Biochemist: The target is an SRPBCC domain-containing protein from Bacillota, and the site spans parts of its helices, strands and loops.

The target sequence is: MNVQYRTDNTHAHQTISIDITSNTSHVFKLLGTTTGIKQWFPELSFEEEREGSRLVFDLGNGQYEYFNITSYEPNNHIAFTWAEGNVDFILEDKGDTITLTFKESLPYMFQAIAKDFTGWYFQIQSVKKLAETGQPLSKSDFDFESKSKEVEESLK

The starting 66-residue minibinder is: MTPEERKELDRKVEEFMQKMIDKEKKDGLSKEEADEYLQEFVKEVPGYDARLVLKIKIFLAKLLRN

Folding the sequences together gives this model.
């Protein structure tokens, strides 16, 4: 797994590339369907599974927030807004494995960028574990505080 | 909001998030406890908005993944 951090005048960026022993169809269903995404991110669902529709975040207590689906290419690519920023999932078939490339771009007005990057760092590993074993990461599988400090240092 | 008010809000949000990380690491933190802490936090932050609540809840969802 490779992780890169970059900043420019307006945004901070996290790029994660991870190899998964699976196929693009299986991994895409985990990313681009309500049944799939709820297995590793239970608060999320899709209004419709297509470009131009919305991803729904359940805030609890009957409250919801929405993200716009900006790309939806089955087996290849899904992207959506993420509050003031965006995320992008790209699948490449490598034969026996696939490569998932995750790109996240957050404007500096996004509060607590390093913690959002840290959360996605573990969620992407959860997608890998889910695709390979049928189980997502458990809480004992990650150290949020240690990674968050590393991300903060990398964004300086 | 002024730049100074924005900086103070950002500091309070970072402080809250670090408090949740510390509580989770020390004793564990339930979703119910985190919701209670969040309710108290938003009472202290005049003029909070849904975008701030969304970002904190995204953070908690990832922190408390079980």
């Amino acid at each position: 797994m490779n992780v890169q951090y970059r900043t420019d005048n307006t945004h901070a960026h996290q790029t994660i590339s991870i190899d998964i022993t699976s196929n693009t169809s299986h991994v895409f269903k985990l990313l681009g369907t309500t049944t799939g995404i709820k297995q590793w991110f239970p608060e999320l669902s899709f209004e419709e599974e297509r470009e131009g529709s919305r991803l729904v975040f359940d805030l609890g207590n009957g409250q919801y927030e929405y993200f716009n689906i900006t790309s939806y290419e089955p087996n290849n690519h899904i992207a959506f807004t993420w509050a003031e920023g965006n995320v992008d999932f790209i699948l490449e078939d490598k034969g026996d494995t696939i490569t998932l490339t995750f790109k996240e771009s957050l404007p500096y007005m996004f509060q607590a960028i390093a913690k959002d990057f840290t959360g996605w760092y573990f969620q992407i590993q959860s997608v890998k574990k889910l695709a390979e074993t049928g189980q997502p990461l458990s809480k004992s599988d990650f150290d949020f505080e240690s990674k968050s400090k590393e991300v903060e240092e990398s964004l300086k | 909001m002024t730049p100074e008010e924005r900086k103070e809000l950002d500091r309070k949000v970072e402080e809250f998030m670090q408090k949740m990380i510390d509580k989770e690491k020390k004793d564990g933190l339930s979703k119910e406890e985190a919701d209670e802490y969040l309710q108290e936090f938003v009472k202290e932050v005049p003029g909070y908005d849904a975008r701030l609540v969304l970002k904190i809840k995204i953070f908690l969802a990832k922190l408390l993944r079980n």

How do they meet?

Structural biologist: Mainly through binder helices 1 and 3, which face aromatic target residues such as F57, F110 and F144 and charged ones such as E43, K115 and E145. All structures and binding outcomes here are computational estimates, and none has been measured. Each mutant is compared with the parent, the best design so far.

Biochemist: What does R65D do to the binder?

Structural biologist: R65, in the loop after helix 3, rests on target P42 and forms a salt bridge with E43. The change is predicted to be severely damaging. No reliable bound arrangement emerges, plausibly because aspartate turns attraction to E43 into repulsion.

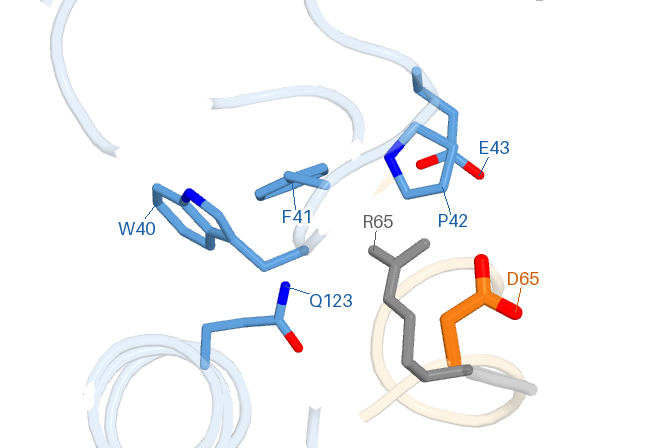
R65D laid onto the parent's pose near target P42 and E43, with the old side chain gray, the new one orange and target residues blue. These views use one predicted model apiece and draw its polar contacts as dashes; the text goes by what most predictions agree on, which may be fewer bonds.

Biochemist: And F59Q/L63Y, in helix 3?

Structural biologist: Both original residues touch target F144, and F59 also lies against K115. Predicted affinity falls sharply, and the binder cannot be placed with confidence. A hydrophobic patch is probably disrupted, though either change could be responsible.

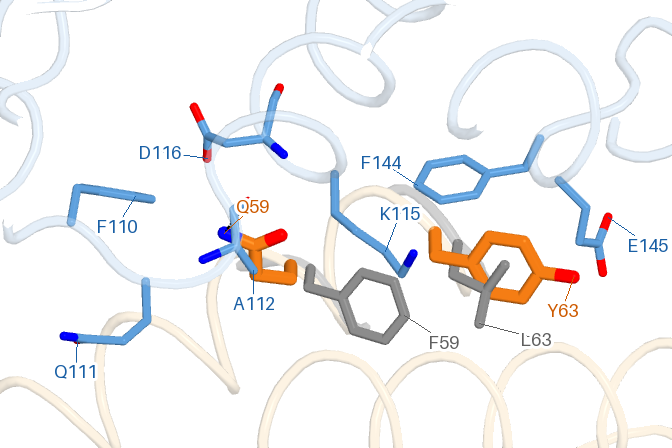
F59Q/L63Y beside target K115, F144 and their neighbours.

Biochemist: What about L64Y, one position along?

Structural biologist: L64 only grazes target K139. Tyrosine is predicted to be tolerated, with no real gain, so the parent stays. It hydrogen-bonds to target E43 and, through its backbone, to K139; such peripheral bonds may merely replace bonds to water.

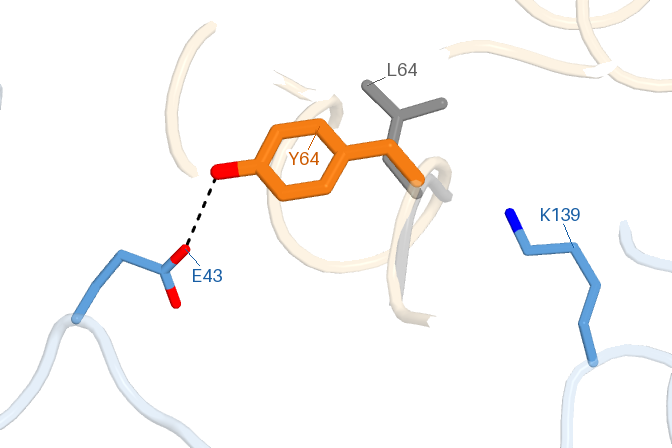
L64Y with target E43 and K139.

Biochemist: How does F59W fare?

Structural biologist: This enlarges the ring lying against target K115 and F144, and is predicted to impair binding greatly. There is no dependable complex to inspect, but the site may need phenylalanine's particular shape.

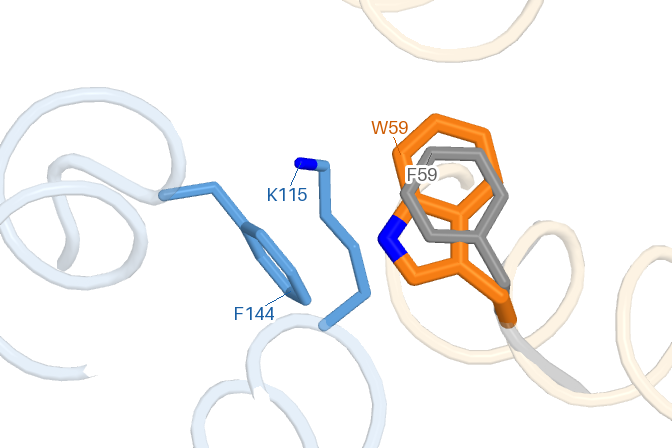
F59W with target K115 and F144.

Biochemist: What happens with K25E, in helix 1?

Structural biologist: K25 makes a salt bridge with target E145. With the charge reversed, predicted affinity falls. The glutamate still touches E145, but sits close to both its negative charge and that of target D143, so repulsion is the likely cause.

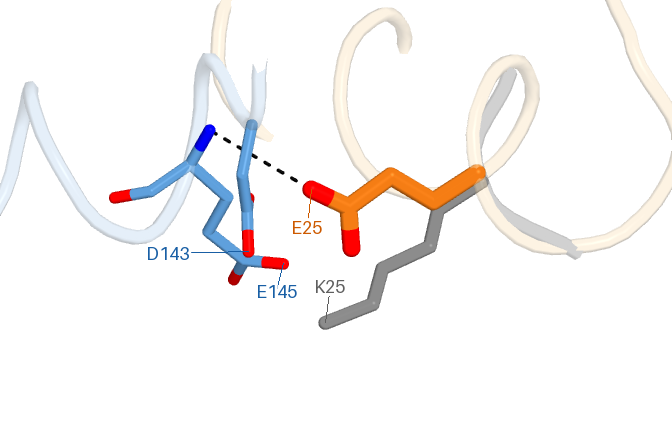
K25E beside target D143 and E145.

Biochemist: And L54F?

Structural biologist: L54, in helix 3, nestles against F57, L59, E65 and F67 on the target's strands. The change is predicted to be damaging. The ring keeps E65 and F67 and reaches A83, but loses F57 and L59. That poorer fit seems to outweigh a new salt bridge from binder R51 to target E65.

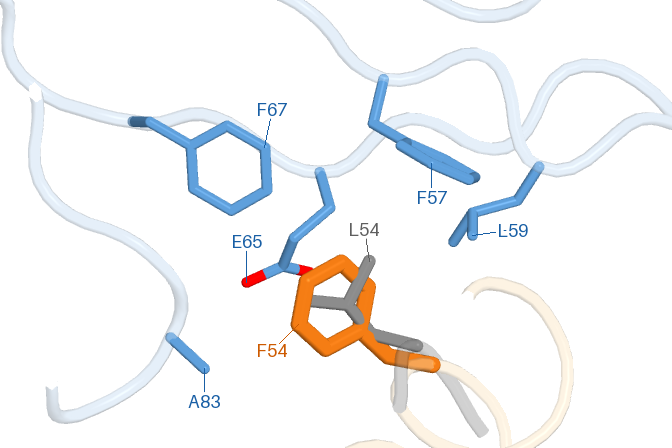
L54F among target F57, L59, E65, F67 and A83.

Biochemist: What comes of F59Y/A61L?

Structural biologist: F59 contacts target K115 and F144, while A61, also in helix 3, touches E43. A large drop in affinity is predicted, with no convincing placement of the binder. The other substitutions at 59 make tyrosine a suspect, but this mutant cannot separate the changes.

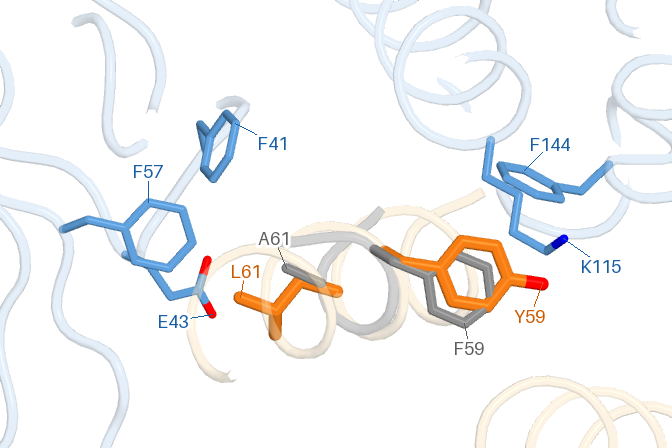
F59Y/A61L with target F41, E43, F57, K115 and F144.

Biochemist: How about M17S?

Structural biologist: M17 reaches from helix 1 to target A112 and K115. Serine is predicted to impair binding severely. The bound position becomes uncertain, perhaps because a short polar side chain cannot supply methionine's nonpolar packing.

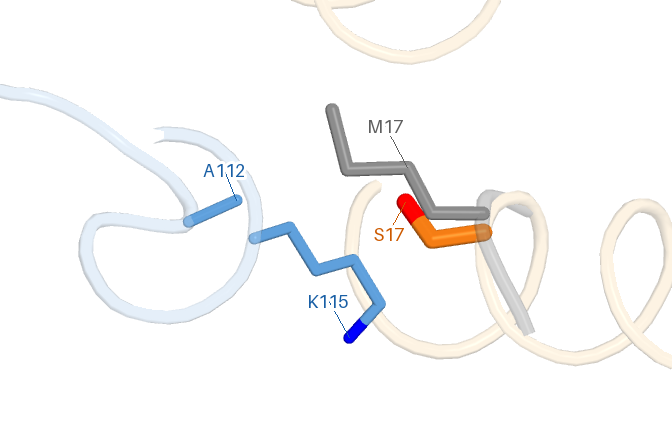
M17S laid onto the parent's pose beside target A112 and K115.

Biochemist: And N66S, at the binder's C-terminus?

Structural biologist: N66 just brushes target K139. Predicted affinity is essentially unchanged, and the change is not kept. Serine makes the same glancing contact, suggesting that this side chain contributes little.

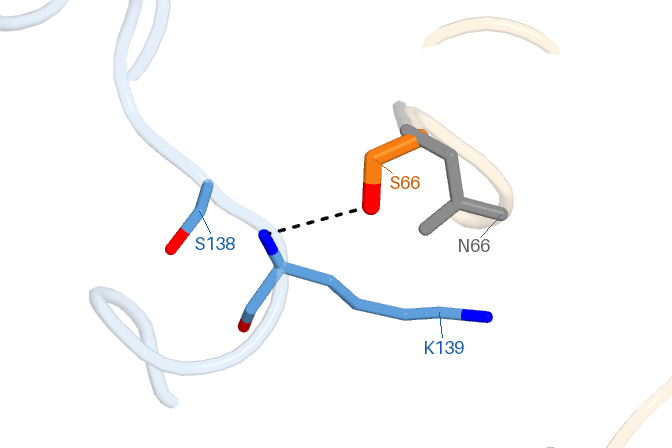
N66S near target S138 and K139.

Biochemist: What does I21K/A61L do?

Structural biologist: I21, in helix 1, sits against target K115, F144 and E145, and A61 against E43. The pair is predicted to be tolerated, without displacing the parent. However, the binder docks differently, with L61 on target F110 and K21 scarcely reaching Q63. The result therefore says little about whether either change suits the original arrangement.

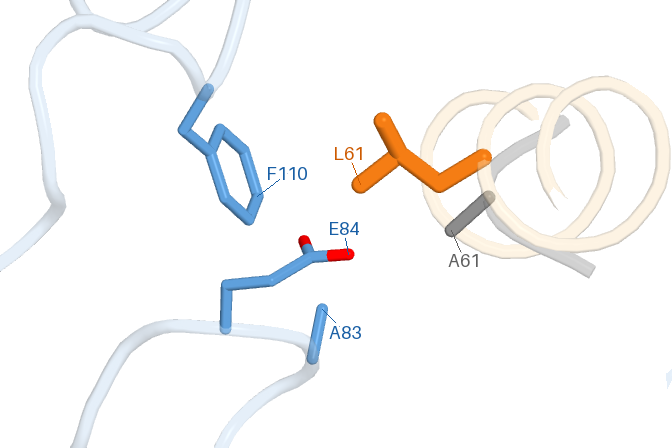
A61L near target A83, E84 and F110, with the old binder laid onto the new pose.

Biochemist: What about K55I?

Structural biologist: K55, in helix 3, forms a salt bridge with target E84, leans on F110 and hydrogen-bonds to Q111. The change is predicted to improve binding, and this mutant becomes the parent. Isoleucine keeps only the F110 contact, so an uncharged side chain may suit that ring's surroundings better. Other shifts could contribute: binder R51 gains packing against target E84 and a hydrogen bond to the M109 backbone, while binder R65 leaves P42 and E43 for F142.

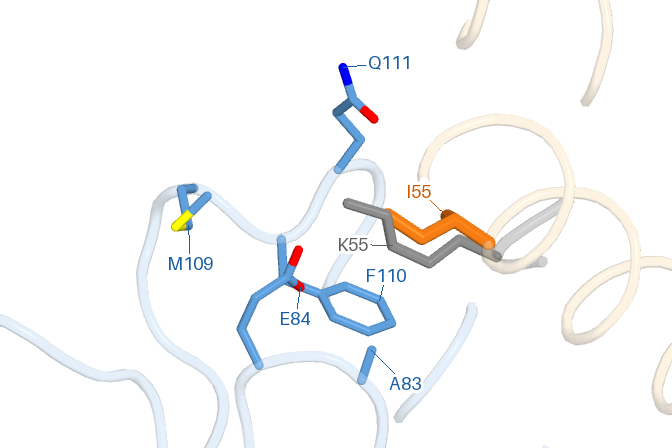
K55I with target E84, M109, F110 and Q111.

Biochemist: How does M17W compare with that parent?

Structural biologist: It replaces the methionine lying on target A112 and K115, and predicted affinity falls steeply. No trustworthy complex results. Taken with serine, this suggests a need for a flexible nonpolar side chain of moderate size.

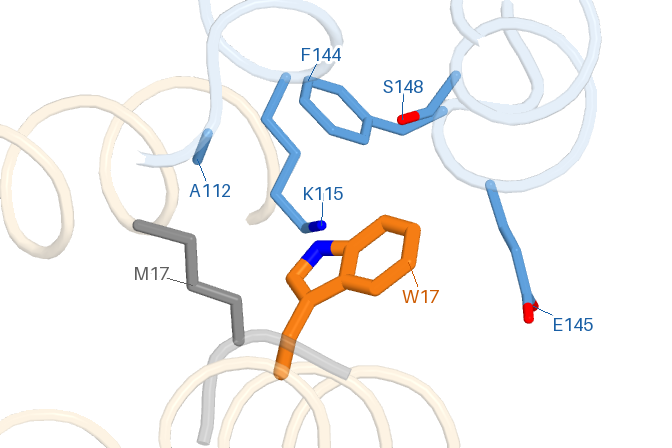
M17W with target A112, K115, F144, E145 and S148.

Biochemist: And K62F?

Structural biologist: K62, in helix 3, lies against target F41, G119 and W120, with a salt bridge to D116 and a hydrogen bond to its backbone. Phenylalanine is predicted to be strongly advantageous and is carried forward with I55. It fits against F41, D116, G119, W120 and Q123. This partly aromatic pocket probably prefers a ring to a charge that must shed water. Binder R65 also leaves target F142, regains P42 and the E43 salt bridge, and touches F41.

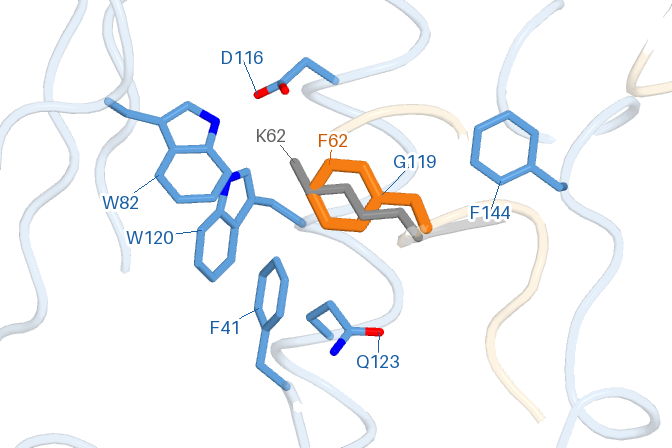
K62F among target F41, D116, G119, W120 and Q123.

Biochemist: What happens with R6F/I55H?

Structural biologist: R6, in helix 1, touches target M109 and hydrogen-bonds to its backbone; I55 touches F110. Predicted binding holds about level, so the parent stays. F6 keeps only the packing, while H55 contacts F110 and Q111 and hydrogen-bonds to E84 and the Q111 backbone. Binder V13 gains contact with Q111, but binder D10, R51 and N66 lose hydrogen bonds. Gains and losses may cancel.

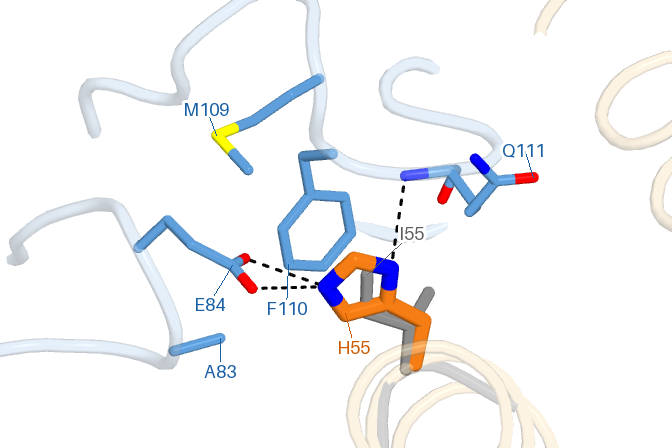
I55H with target E84, M109, F110 and Q111.

Biochemist: How about R51K, in helix 3?

Structural biologist: R51 lies along target E84 and M109, forming a salt bridge with E84 and hydrogen bonds to Q111 and the M109 backbone. Lysine is predicted to be tolerated but is not adopted. It retains the E84 packing and salt bridge, and binder I55 gains contact with Q111, so arginine's hydrogen bonds appear dispensable.

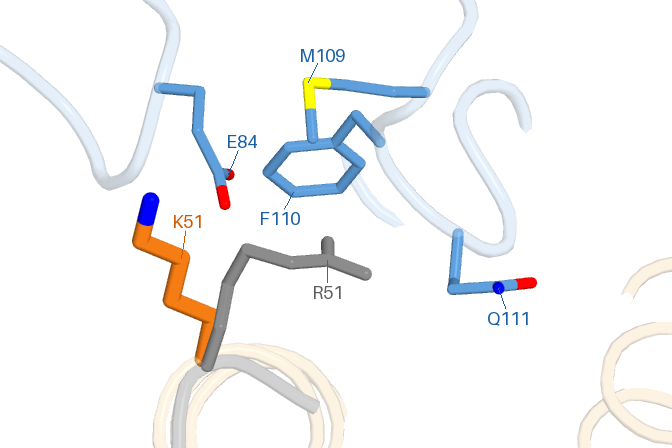
R51K beside target E84, M109, F110 and Q111.

Biochemist: And V13S, in helix 1?

Structural biologist: V13 makes only marginal contact with target Q111. Predicted affinity hardly moves, and the parent is retained. Serine is just as peripheral, which may explain the result, although binder D10 and I55 now settle against Q111.

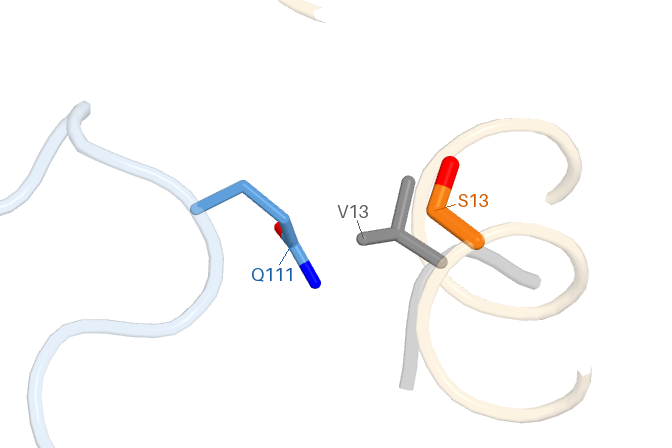
V13S near target Q111.

Biochemist: What does L52T/I55H do?

Structural biologist: In helix 3, L52 skims target Q111 and I55 rests on F110. Together the changes are predicted to improve binding, and both are kept. T52 and H55 each touch and hydrogen-bond to Q111; H55 also bonds to its backbone and to E84 while staying against F110. Binder V13 gains contact with Q111, though binder R51 and N66 lose hydrogen bonds to the target backbone. Histidine can supply polar bonds without lysine's full charge, and threonine may complete the network, but neither change is assessed alone.

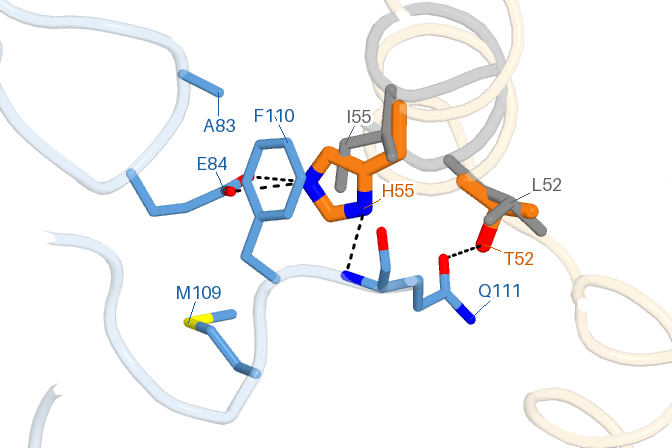
L52T/I55H with target E84, M109, F110 and Q111.

Biochemist: Which design ranks best overall?

Structural biologist: The one carrying L52T/K55H/K62F relative to the start. Its predicted binding is far better, and its interface is modelled with confidence.

Its sequence is: MTPEERKELDRKVEEFMQKMIDKEKKDGLSKEEADEYLQEFVKEVPGYDARTVLHIKIFLAFLLRN

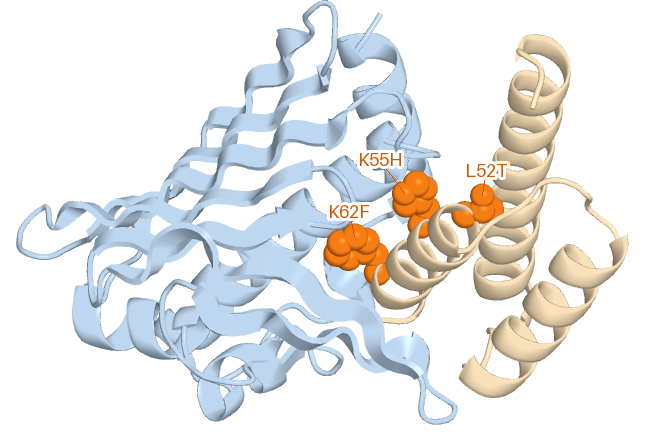
The whole final complex, with the target pale blue, the binder pale orange and the L52T/K55H/K62F side chains as orange spheres.

Biochemist: So what does this target want from a binder?

Structural biologist: On binder helix 3, the predictions favor phenylalanine at 62 for the pocket around target F41 and W120, phenylalanine at 59 against K115 and F144, and leucine at 54 on the strands. At 55 they favor an uncharged or mostly neutral side chain against target F110, best of all histidine paired with threonine at 52 to engage Q111 and E84. Elsewhere on the binder, they favor methionine at 17 and positive charges at 25 and 65, facing target E145 and E43.

They argue against acidic residues at 25 and 65, serine or tryptophan at 17, a bulkier ring at 59 and phenylalanine at 54. The changes at binder positions 13, 64 and 66, and lysine at 51, make little predicted difference, and extra hydrogen bonds alone do not guarantee a gain.